# Reading a Nanobody Interface, One Change at a Time

Phe15 is the residue to notice first on this target. It is a greasy aromatic ring on a helix, with the positively charged Lys12 and Lys16 close by in sequence. A binder here has to cover a nonpolar patch while answering the charges around it.

The target is the ArnR1-like winged helix-turn-helix domain-containing protein from Candidatus Methanomassiliicoccus intestinalis. Its site combines helical residues, including Phe15, Lys16, Glu66, Lys69, Met70, Gln73, Ile76, Glu77 and Gln80, with a loop stretch running from Lys85 to Leu92. The binder is a nanobody, numbered sequentially along the chain shown. Structures and outcomes alike come from computation, and nothing here has been tested at the bench.

Target sequence: MELDKHQQAMIKHLFKNGRMKKSEVYTVVPTGGNRARKLDEMKSWGFVTYDLRKYENNTTFVELTEKGKMIAQRLIEIDQISEGKVPENQVL

Starting design: QVQLVESGGGLVQTGGSLRLSCAASGRTSSIVFTGWFRQAPGKEREFVSSIYTQIPLTFYANSVKGRFTISRDNAKNTVYLQMNSLKAEDTAVYYCAAKVLLEDSDGSLYFEIYWGQGTQVTVSS

Predicted starting complex, target first:
Amino acid sequence: MELDKHQQAMIKHLFKNGRMKKSEVYTVVPTGGNRARKLDEMKSWGFVTYDLRKYENNTTFVELTEKGKMIAQRLIEIDQISEGKVPENQVL
Amino acid sequence: QVQLVESGGGLVQTGGSLRLSCAASGRTSSIVFTGWFRQAPGKEREFVSSIYTQIPLTFYANSVKGRFTISRDNAKNTVYLQMNSLKAEDTAVYYCAAKVLLEDSDGSLYFEIYWGQGTQVTVSS
């Protein structure tokens, strides 16, 4: 599987802000950017989970899995390295 | 932005136990990872143990596996290192370090590492 720029944006958004409504995840991807399919792909890869709240107007909440959180951290580290913002000690 | 203070060091006999604490203050909600390192005189600082804030993952250097246990109390913003079966080679200054998630002015995310001042552990025969 390959994460595209929209999927990376959604994962980072979830990592920074935590559990949120599916509609809130979509805000980082342009309308018409296949955001529902792209999020569903990440669910199928085990990076996110959905929580449907039938008693809350059928609102679906999205949360990173443990694997998703690990992926998000590595994506942020890759960005940091490519931008020259490497921490003094990366051994952590 | 994040300050770390170690405590719990001291003098102990071989075979004894100590519990180190790393208390964090400031923007502690941004801490994603906390680790313990140690440095003996004339040696380079070496990794001891680490723990993630939001994932149940811990790591240990081979030299301490089975003897040391890392844990956290998120309500107190404190990470602990329980050190059992202490040996002379465990003598060192122990430092805690935290990896912190930050955001720059254009919204890009990055990590920064903050260090405590260290606490001395001395293991004698």

In the starting design, CDR3 was modelled over the helices, with Phe111 and Leu101 both against the target's Phe15. CDR2 lay over Glu66, Lys69, Met70 and Gln73, while Phe33 and Ile113 reached Leu92. Each design below was compared with the current lead, which at the outset was the starting design.

## 1. F111T

Phe111, in CDR3, packed on the target's Phe15, Gln73, Ile76 and Glu77, and its backbone hydrogen-bonded to Gln80. The change put a small, polar threonine there.

Once F111T was made, the binder was predicted to grip the target more loosely than the current lead did, so the starting design stayed in place. The new contacts of Thr111 could not be modelled with confidence. A likely reason is size: threonine has too little nonpolar surface to replace a ring beside Phe15 and Ile76.

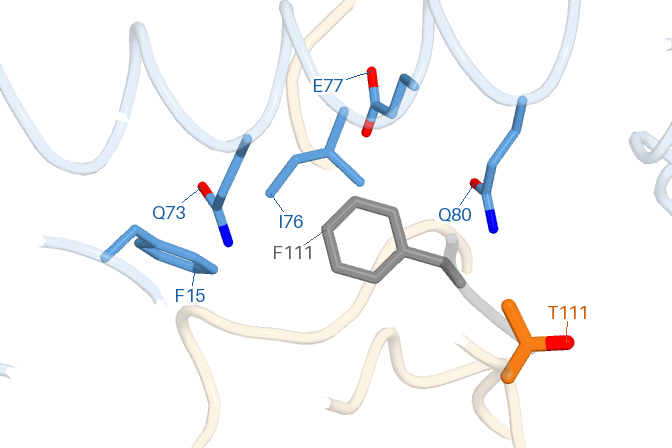
Close-up of F111T, with the old side chain in gray, the new one in orange and the target's Phe15, Gln73, Ile76, Glu77 and Gln80 in blue. Dashes in these pictures mark polar contacts in a single prediction; the text counts only contacts that most of the models share.

## 2. F33I/Y52D

Two changes were made together. Phe33, in CDR1, packed on the target's Leu92 and became isoleucine. Tyr52, in CDR2, packed on Gln73 and hydrogen-bonded to Arg74, and became aspartate.

Carrying F33I/Y52D, the complex was predicted to be less stable than the current lead, which was kept. Neither new side chain could be placed reliably. An acid near Arg74 might have been expected to help, so the contacts do not explain the result, and the two changes cannot be told apart.

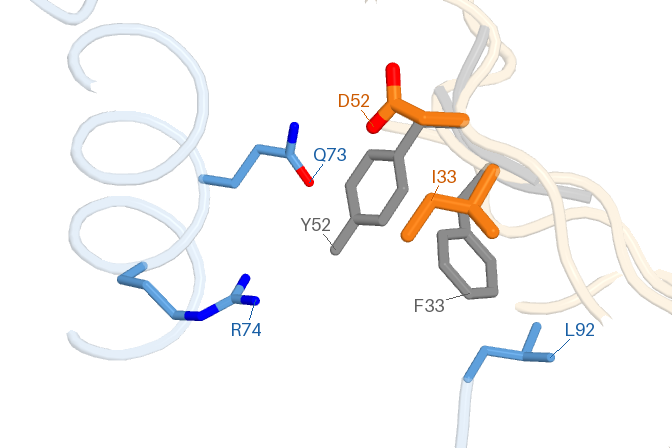
Close-up of F33I/Y52D, laid onto the earlier design's pose, with the target's Gln73, Arg74 and Leu92.

## 3. E103N

Glu103, in CDR3, formed a salt bridge with the target's Lys16. Asparagine is similar in shape and still polar, but carries no charge.

The E103N variant, set against the current lead, was predicted to be a weaker binder of the target, and the starting design remained the lead. The model gave no dependable position for Asn103. The simplest inference is electrostatic: a neutral side chain cannot form a salt bridge with Lys16.

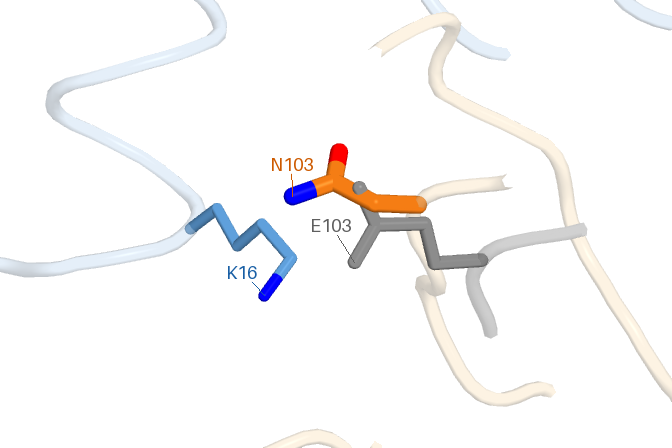
Close-up of E103N, with the target's Lys16.

## 4. Y52F

This design returned to position 52 with a single change. Tyr52 packed on the target's Gln73 and hydrogen-bonded to Arg74. Phenylalanine keeps the ring and drops only the hydroxyl.

Introduced into the current lead, Y52F was predicted to produce a loss in binding to the target, and it was not carried forward. The contacts of Phe52 were left uncertain. Polarity probably matters here, since phenylalanine offers only a nonpolar side chain to a neighborhood of glutamine and arginine.

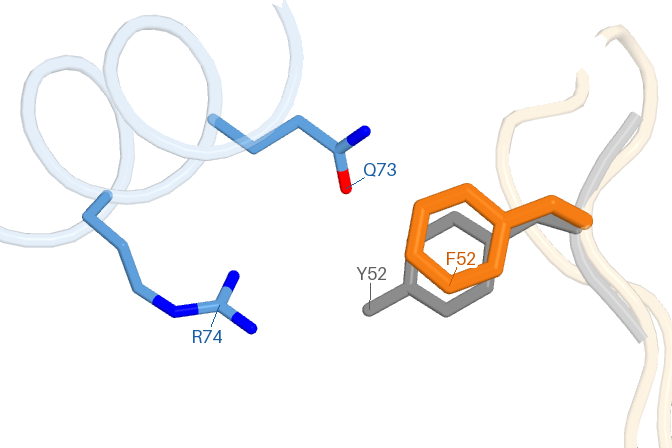
Close-up of Y52F, laid onto the earlier design's pose, with the target's Gln73 and Arg74.

## 5. I55H/L101Q

Ile55, in CDR2, packed on the target's Glu66 and Lys69, and was changed to histidine. Leu101, in CDR3, packed on Phe15 and Lys16, and was changed to glutamine.

Once I55H/L101Q was made, the binder was predicted to hold the target more loosely than the current lead did, so the lead was unchanged. Where the new side chains settled was unclear. Both changes gave up nonpolar character, which may have weakened the packing, though the pair does not show which position mattered more.

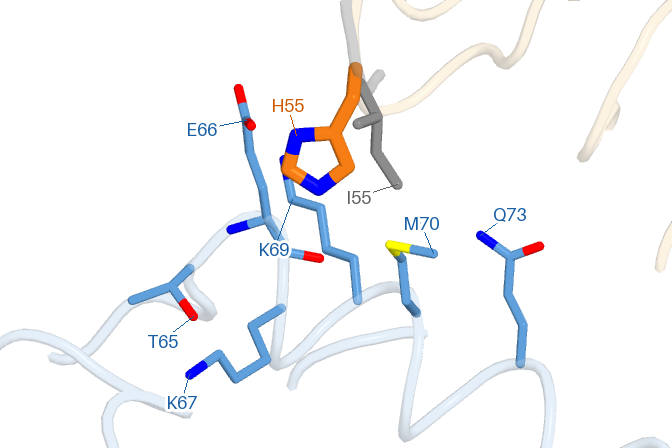
Close-up of I55H, laid onto the earlier design's pose, with the target's Thr65, Glu66, Lys67, Lys69, Met70 and Gln73.

## 6. L109F/I113F

Both of these CDR3 residues were exchanged for phenylalanine. Leu109 packed on the target's Lys16 and Ile76, and Ile113 packed on Pro87 and Leu92.

Carrying L109F/I113F, the complex was predicted to be less stable than the current lead, and the starting design was retained. Neither ring had a trustworthy modelled position. Bulk is a reasonable suspect, because both new side chains are larger than the ones they replaced, but their effects cannot be separated.

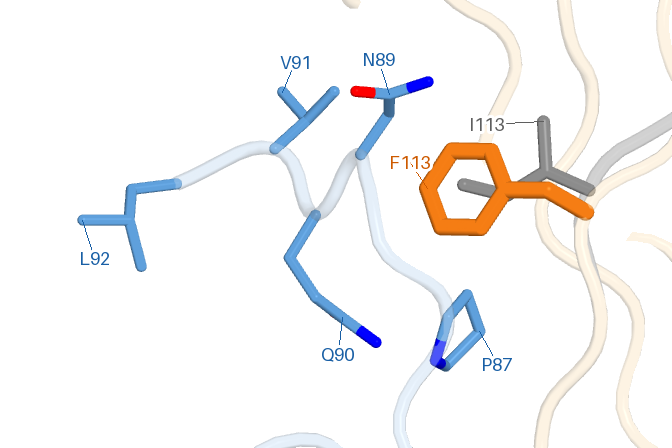
Close-up of I113F, with the target's Pro87, Asn89, Gln90, Val91 and Leu92.

## 7. F111V

Position 111 was changed again, this time to valine, which is nonpolar like phenylalanine but much smaller. The original Phe111 touched the target's Phe15, Gln73, Ile76 and Glu77, with its backbone hydrogen-bonded to Gln80.

The F111V variant, set against the current lead, was predicted to be a weaker binder of the target and was set aside. No clear set of contacts emerged for Val111. Since valine is nonpolar, greasiness alone was apparently not enough; the lost size and aromatic ring are the likelier cause.

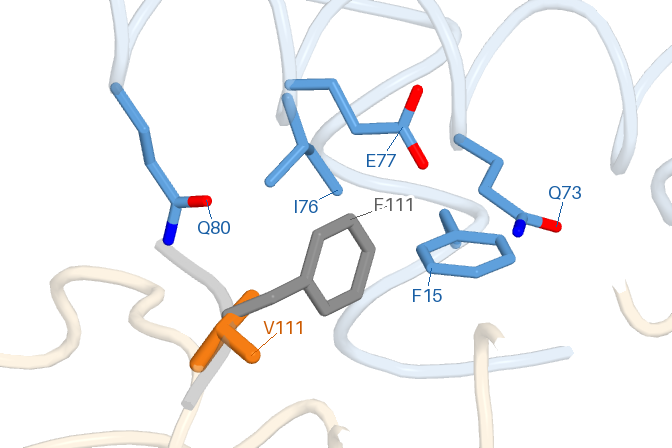
Close-up of F111V, with the target's Phe15, Gln73, Ile76, Glu77 and Gln80.

## 8. Y52N

Here Tyr52, which packed on the target's Gln73 and hydrogen-bonded to Arg74, became asparagine, a smaller side chain that is polar and uncharged.

Introduced into the current lead, Y52N was predicted to produce a gain in binding to the target, and it became the new lead. Asn52 itself made only slight contact with Gln73, while the binder's Phe33 now packed on that residue. A compact polar side chain may simply suit these polar surroundings better than a large ring.

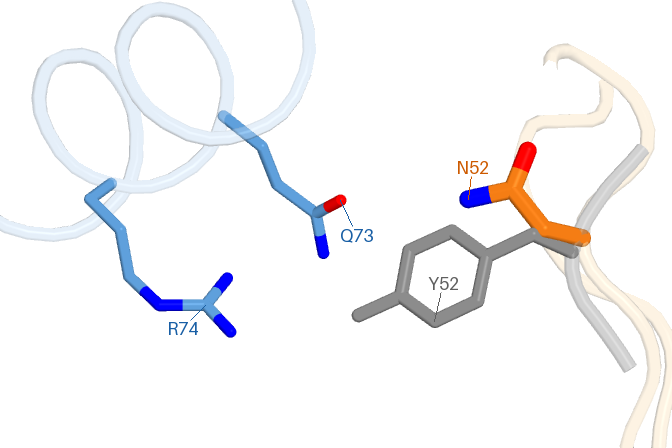
Close-up of Y52N, with the target's Gln73 and Arg74.

## 9. S30K/T34M

Building on Y52N, this design changed two CDR1 residues, Ser30 to lysine and Thr34 to methionine. Neither original residue had a steady contact with the target.

Once S30K/T34M was made, the binder was predicted to grip the target more tightly than the current lead did, and both changes were carried forward. Lys30 hydrogen-bonded to the backbone of the target's Lys16, and Met34 came only lightly against Leu92. The new hydrogen bond is a plausible contributor, but the two changes were never separated.

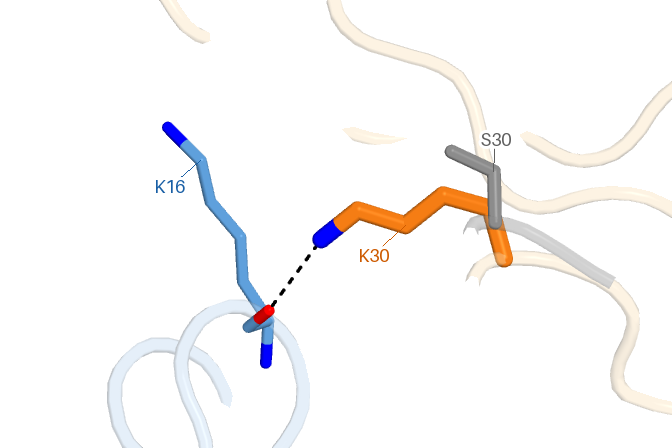
Close-up of S30K, with the target's Lys16.

## 10. F111W/I113V

Phe111 still packed on the target's Phe15, Gln73, Ile76 and Glu77, with its backbone bonded to Gln80, and was changed to tryptophan. Ile113, now packing on Leu92, was trimmed to valine.

Carrying F111W/I113V, the complex was predicted to be far less stable than the current lead, which stood. Trp111 kept most of its predecessor's contacts and hydrogen-bonded to the backbone of Gln73, but lost Phe15. Val113 moved to Asn89. Elsewhere, Val32 gained Gln73, while Lys30 lost its hydrogen bond to Lys16 and Leu101 its packing there. The larger ring may have disturbed its neighbors, though the valine could share the blame.

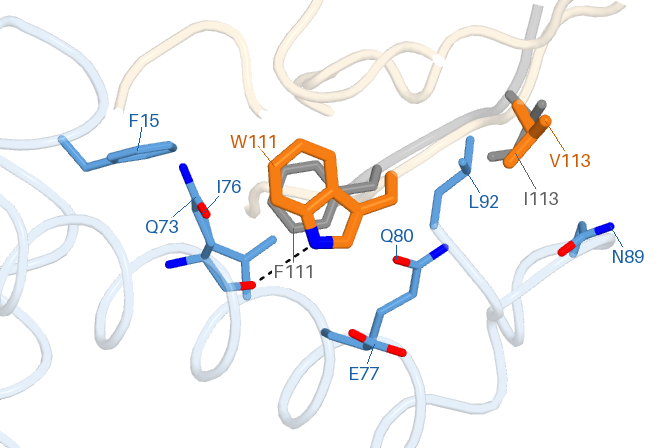
Close-up of F111W/I113V, with the target's Phe15, Gln73, Ile76, Glu77, Gln80, Asn89 and Leu92.

## 11. A97M/S108T

Both changes fell in CDR3, at residues with only slight contacts: Ala97 near the target's Leu92 and Ser108 near Glu83. They became methionine and threonine.

The A97M/S108T variant, set against the current lead, was predicted to be a much weaker binder of the target, and the lead was kept. Met97 had no steady contact, and Thr108 stayed at the margin of Glu83. Phe59 gained Leu92, but Phe37 lost it, and Lys99 lost both its packing on Leu92 and its hydrogen bond to that residue's backbone. Crowding by the larger methionine is possible, but the pair leaves this open.

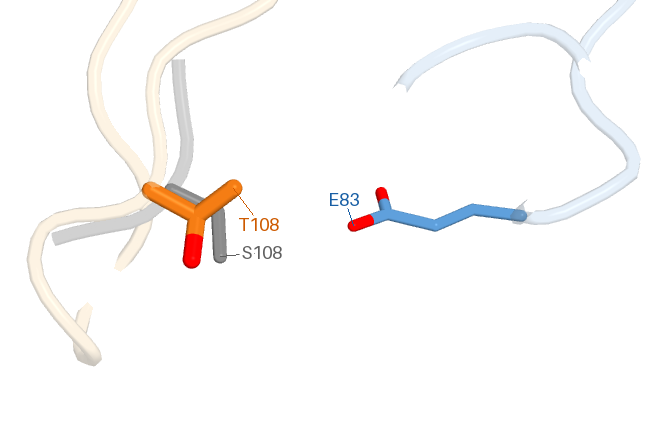
Close-up of S108T, with the target's Glu83.

## 12. E103K/Y110H

Glu103 packed on the target's Lys16 and formed a salt bridge with it; the change to lysine reversed its charge. Tyr110, also in CDR3, packed on Gln80 and became histidine.

Introduced into the current lead, E103K/Y110H was predicted to produce a large loss in binding to the target, and neither change was kept. The model left both new residues without a reliable position. Like charges repel, so Lys103 facing Lys16 is a likely problem, but how much Y110H added is unknown.

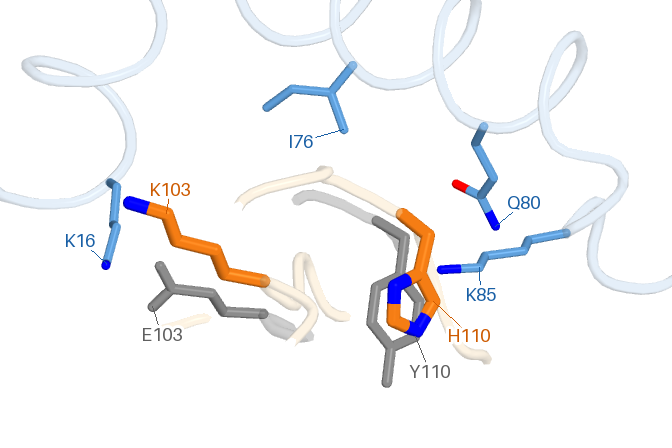
Close-up of E103K/Y110H, laid onto the earlier design's pose, with the target's Lys16, Ile76, Gln80 and Lys85.

## 13. L101E/L109W

Two CDR3 leucines were changed. Leu101, on the target's Phe15 and Lys16, became glutamate; Leu109, on Lys16 and Ile76, became tryptophan.

Once L101E/L109W was made, the binder was predicted to grip the target far more loosely than the current lead did, so the lead did not move. The new contacts could not be assigned. A charged group is a poor replacement for leucine beside Phe15, even with Lys16 nearby, but the bulky tryptophan may have contributed as well.

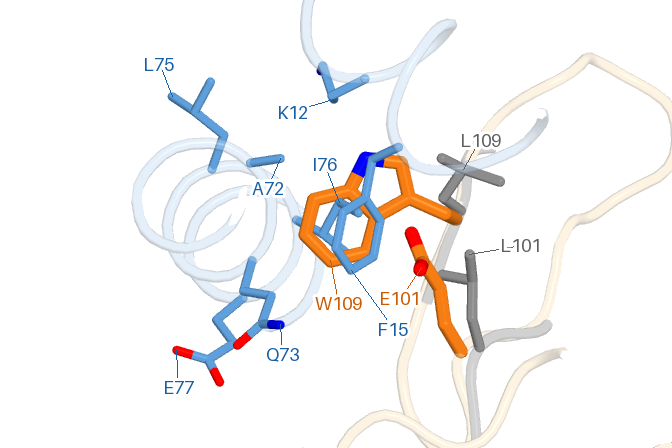
Close-up of L101E/L109W, laid onto the earlier design's pose, with the target's Lys12, Phe15, Ala72, Gln73, Leu75, Ile76 and Glu77.

## 14. I55K

Ile55 in the current lead packed on the target's Glu66, Lys69 and Met70. This single change gave it a long, positively charged side chain.

Carrying I55K, the complex was predicted to be less stable than the current lead, and isoleucine was kept. Lys55 still packed on Glu66 but lost Lys69 and Met70. Phe37 gained Val91, while Phe33 lost Leu92 and Pro56 lost Glu66. Repulsion between Lys55 and the target's Lys69 probably outweighed any attraction to Glu66.

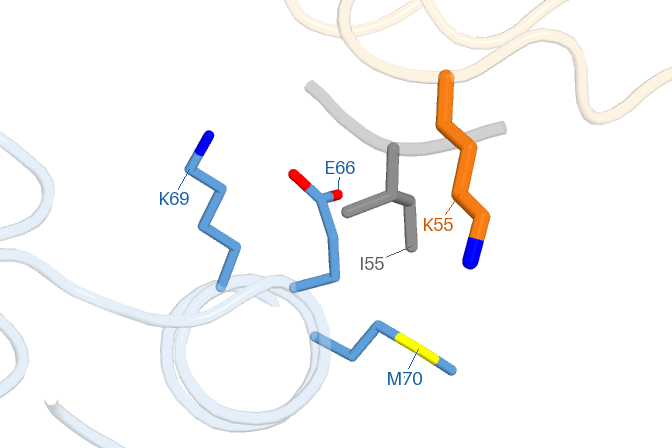
Close-up of I55K, with the target's Glu66, Lys69 and Met70.

## 15. F33T/L57R

Phe33 packed on the target's Leu92 and was changed to threonine. Leu57, in CDR2, had no steady contact in the current lead and was changed to arginine.

The F33T/L57R variant, set against the current lead, was predicted to be a stronger binder of the target, and both changes joined the lead. Thr33 still packed on Leu92, Arg57 came only marginally against Met70, and Gln54 newly packed on Phe15. These modest shifts do not fully explain the gain, nor do they show which change was responsible.

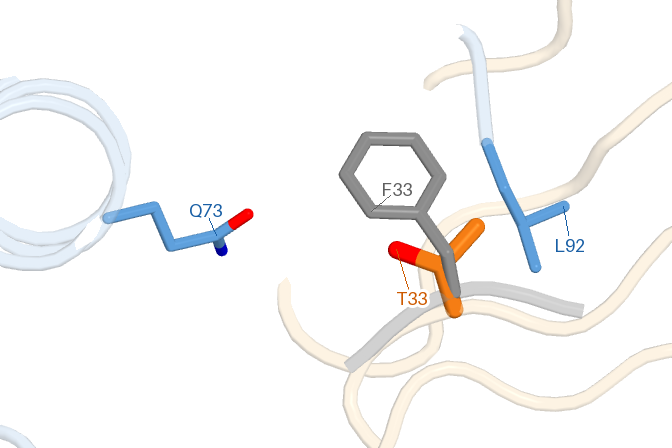
Close-up of F33T, with the target's Gln73 and Leu92.

## 16. G35T/Y110K

Gly35, in CDR1, made slight contact with the target's Leu92 and became threonine. Tyr110, packed on Gln80, became lysine.

Introduced into the current lead, G35T/Y110K was predicted to produce a loss in binding to the target, and the lead was unchanged. Thr35 packed more fully on Leu92, and Lys110 still packed on Gln80. The listed contacts were therefore kept or improved, and they do not account for the loss.

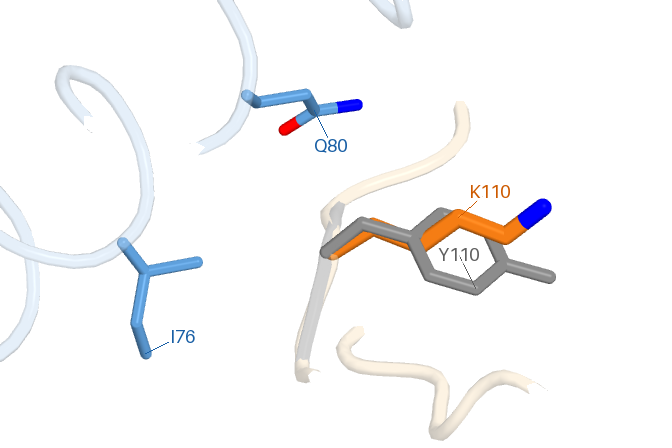
Close-up of Y110K, with the target's Ile76 and Gln80.

## 17. T33V/Y110K

Thr33 packed on the target's Leu92 and was changed to valine, which is similar in size but lacks the hydroxyl. Tyr110, on Gln80, again became lysine.

Once T33V/Y110K was made, the binder was predicted to grip the target far more loosely than the current lead did, and neither change was adopted. Both residues lacked a confident placement. Losing polarity at 33 may have hurt, but the shared Y110K prevents a firm assignment.

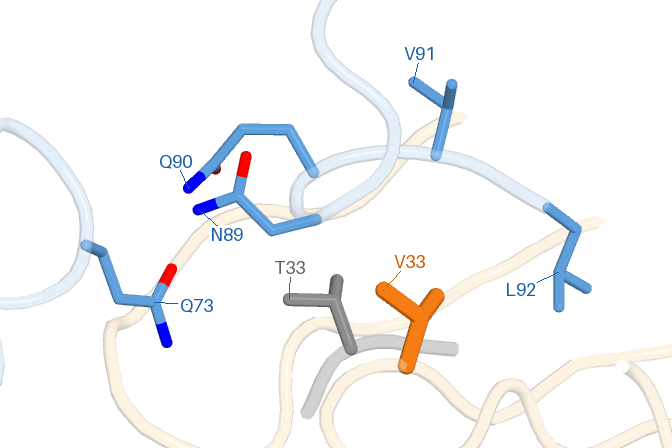
Close-up of T33V, with the target's Gln73, Asn89, Gln90, Val91 and Leu92.

## The final design

The best design overall was the one reached with F33T/L57R. It carried S30K, F33T, T34M, Y52N and L57R, and was predicted to bind far better than the starting design. Its modelled interface is moderately confident.

Final design: QVQLVESGGGLVQTGGSLRLSCAASGRTSKIVTMGWFRQAPGKEREFVSSINTQIPRTFYANSVKGRFTISRDNAKNTVYLQMNSLKAEDTAVYYCAAKVLLEDSDGSLYFEIYWGQGTQVTVSS

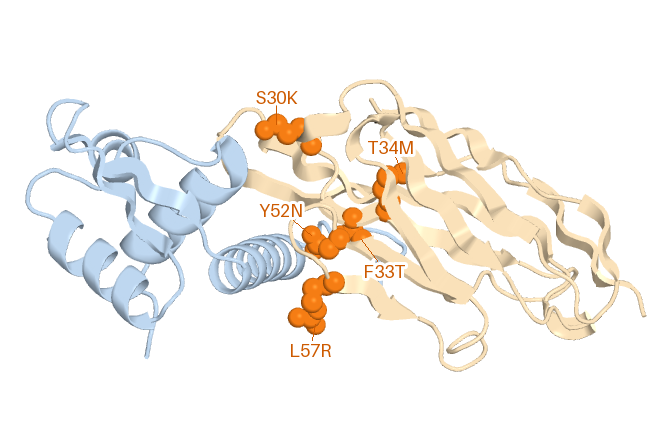
The whole final complex, with the target in pale blue, the binder in pale orange and the side chains that differ from the start as orange spheres.

## What this target wants from a binder

The predictions favored a CDR3 that is greasy at its center and charged at its edges. Phe111 was the clearest anchor: threonine and valine each lost on their own, and tryptophan lost alongside I113V. Leucine at 101 and 109 and isoleucine at 113 also look well matched to the nonpolar patch around the target's Phe15, Ile76 and Leu92, although their replacements were only seen in pairs.

Charge should be complementary. Glu103 suits Lys16: neutral asparagine lost by itself, and lysine lost as part of a pair. Lys99 with Glu77, and Asp104 with Lys85, follow the same logic but were never varied.

In CDR2, position 55 favored a nonpolar side chain, and a lysine facing Lys69 is best avoided. Position 52 favored small, polar asparagine over tyrosine or phenylalanine; aspartate remains unresolved because it came with F33I. In CDR1, Lys30 and Thr33 belonged to favorable pairs, so each deserves only shared credit. Tyr110 is prudent to keep, since every design that replaced it lost, though always with a second change. Bulk added at quiet positions such as Ala97 also calls for caution.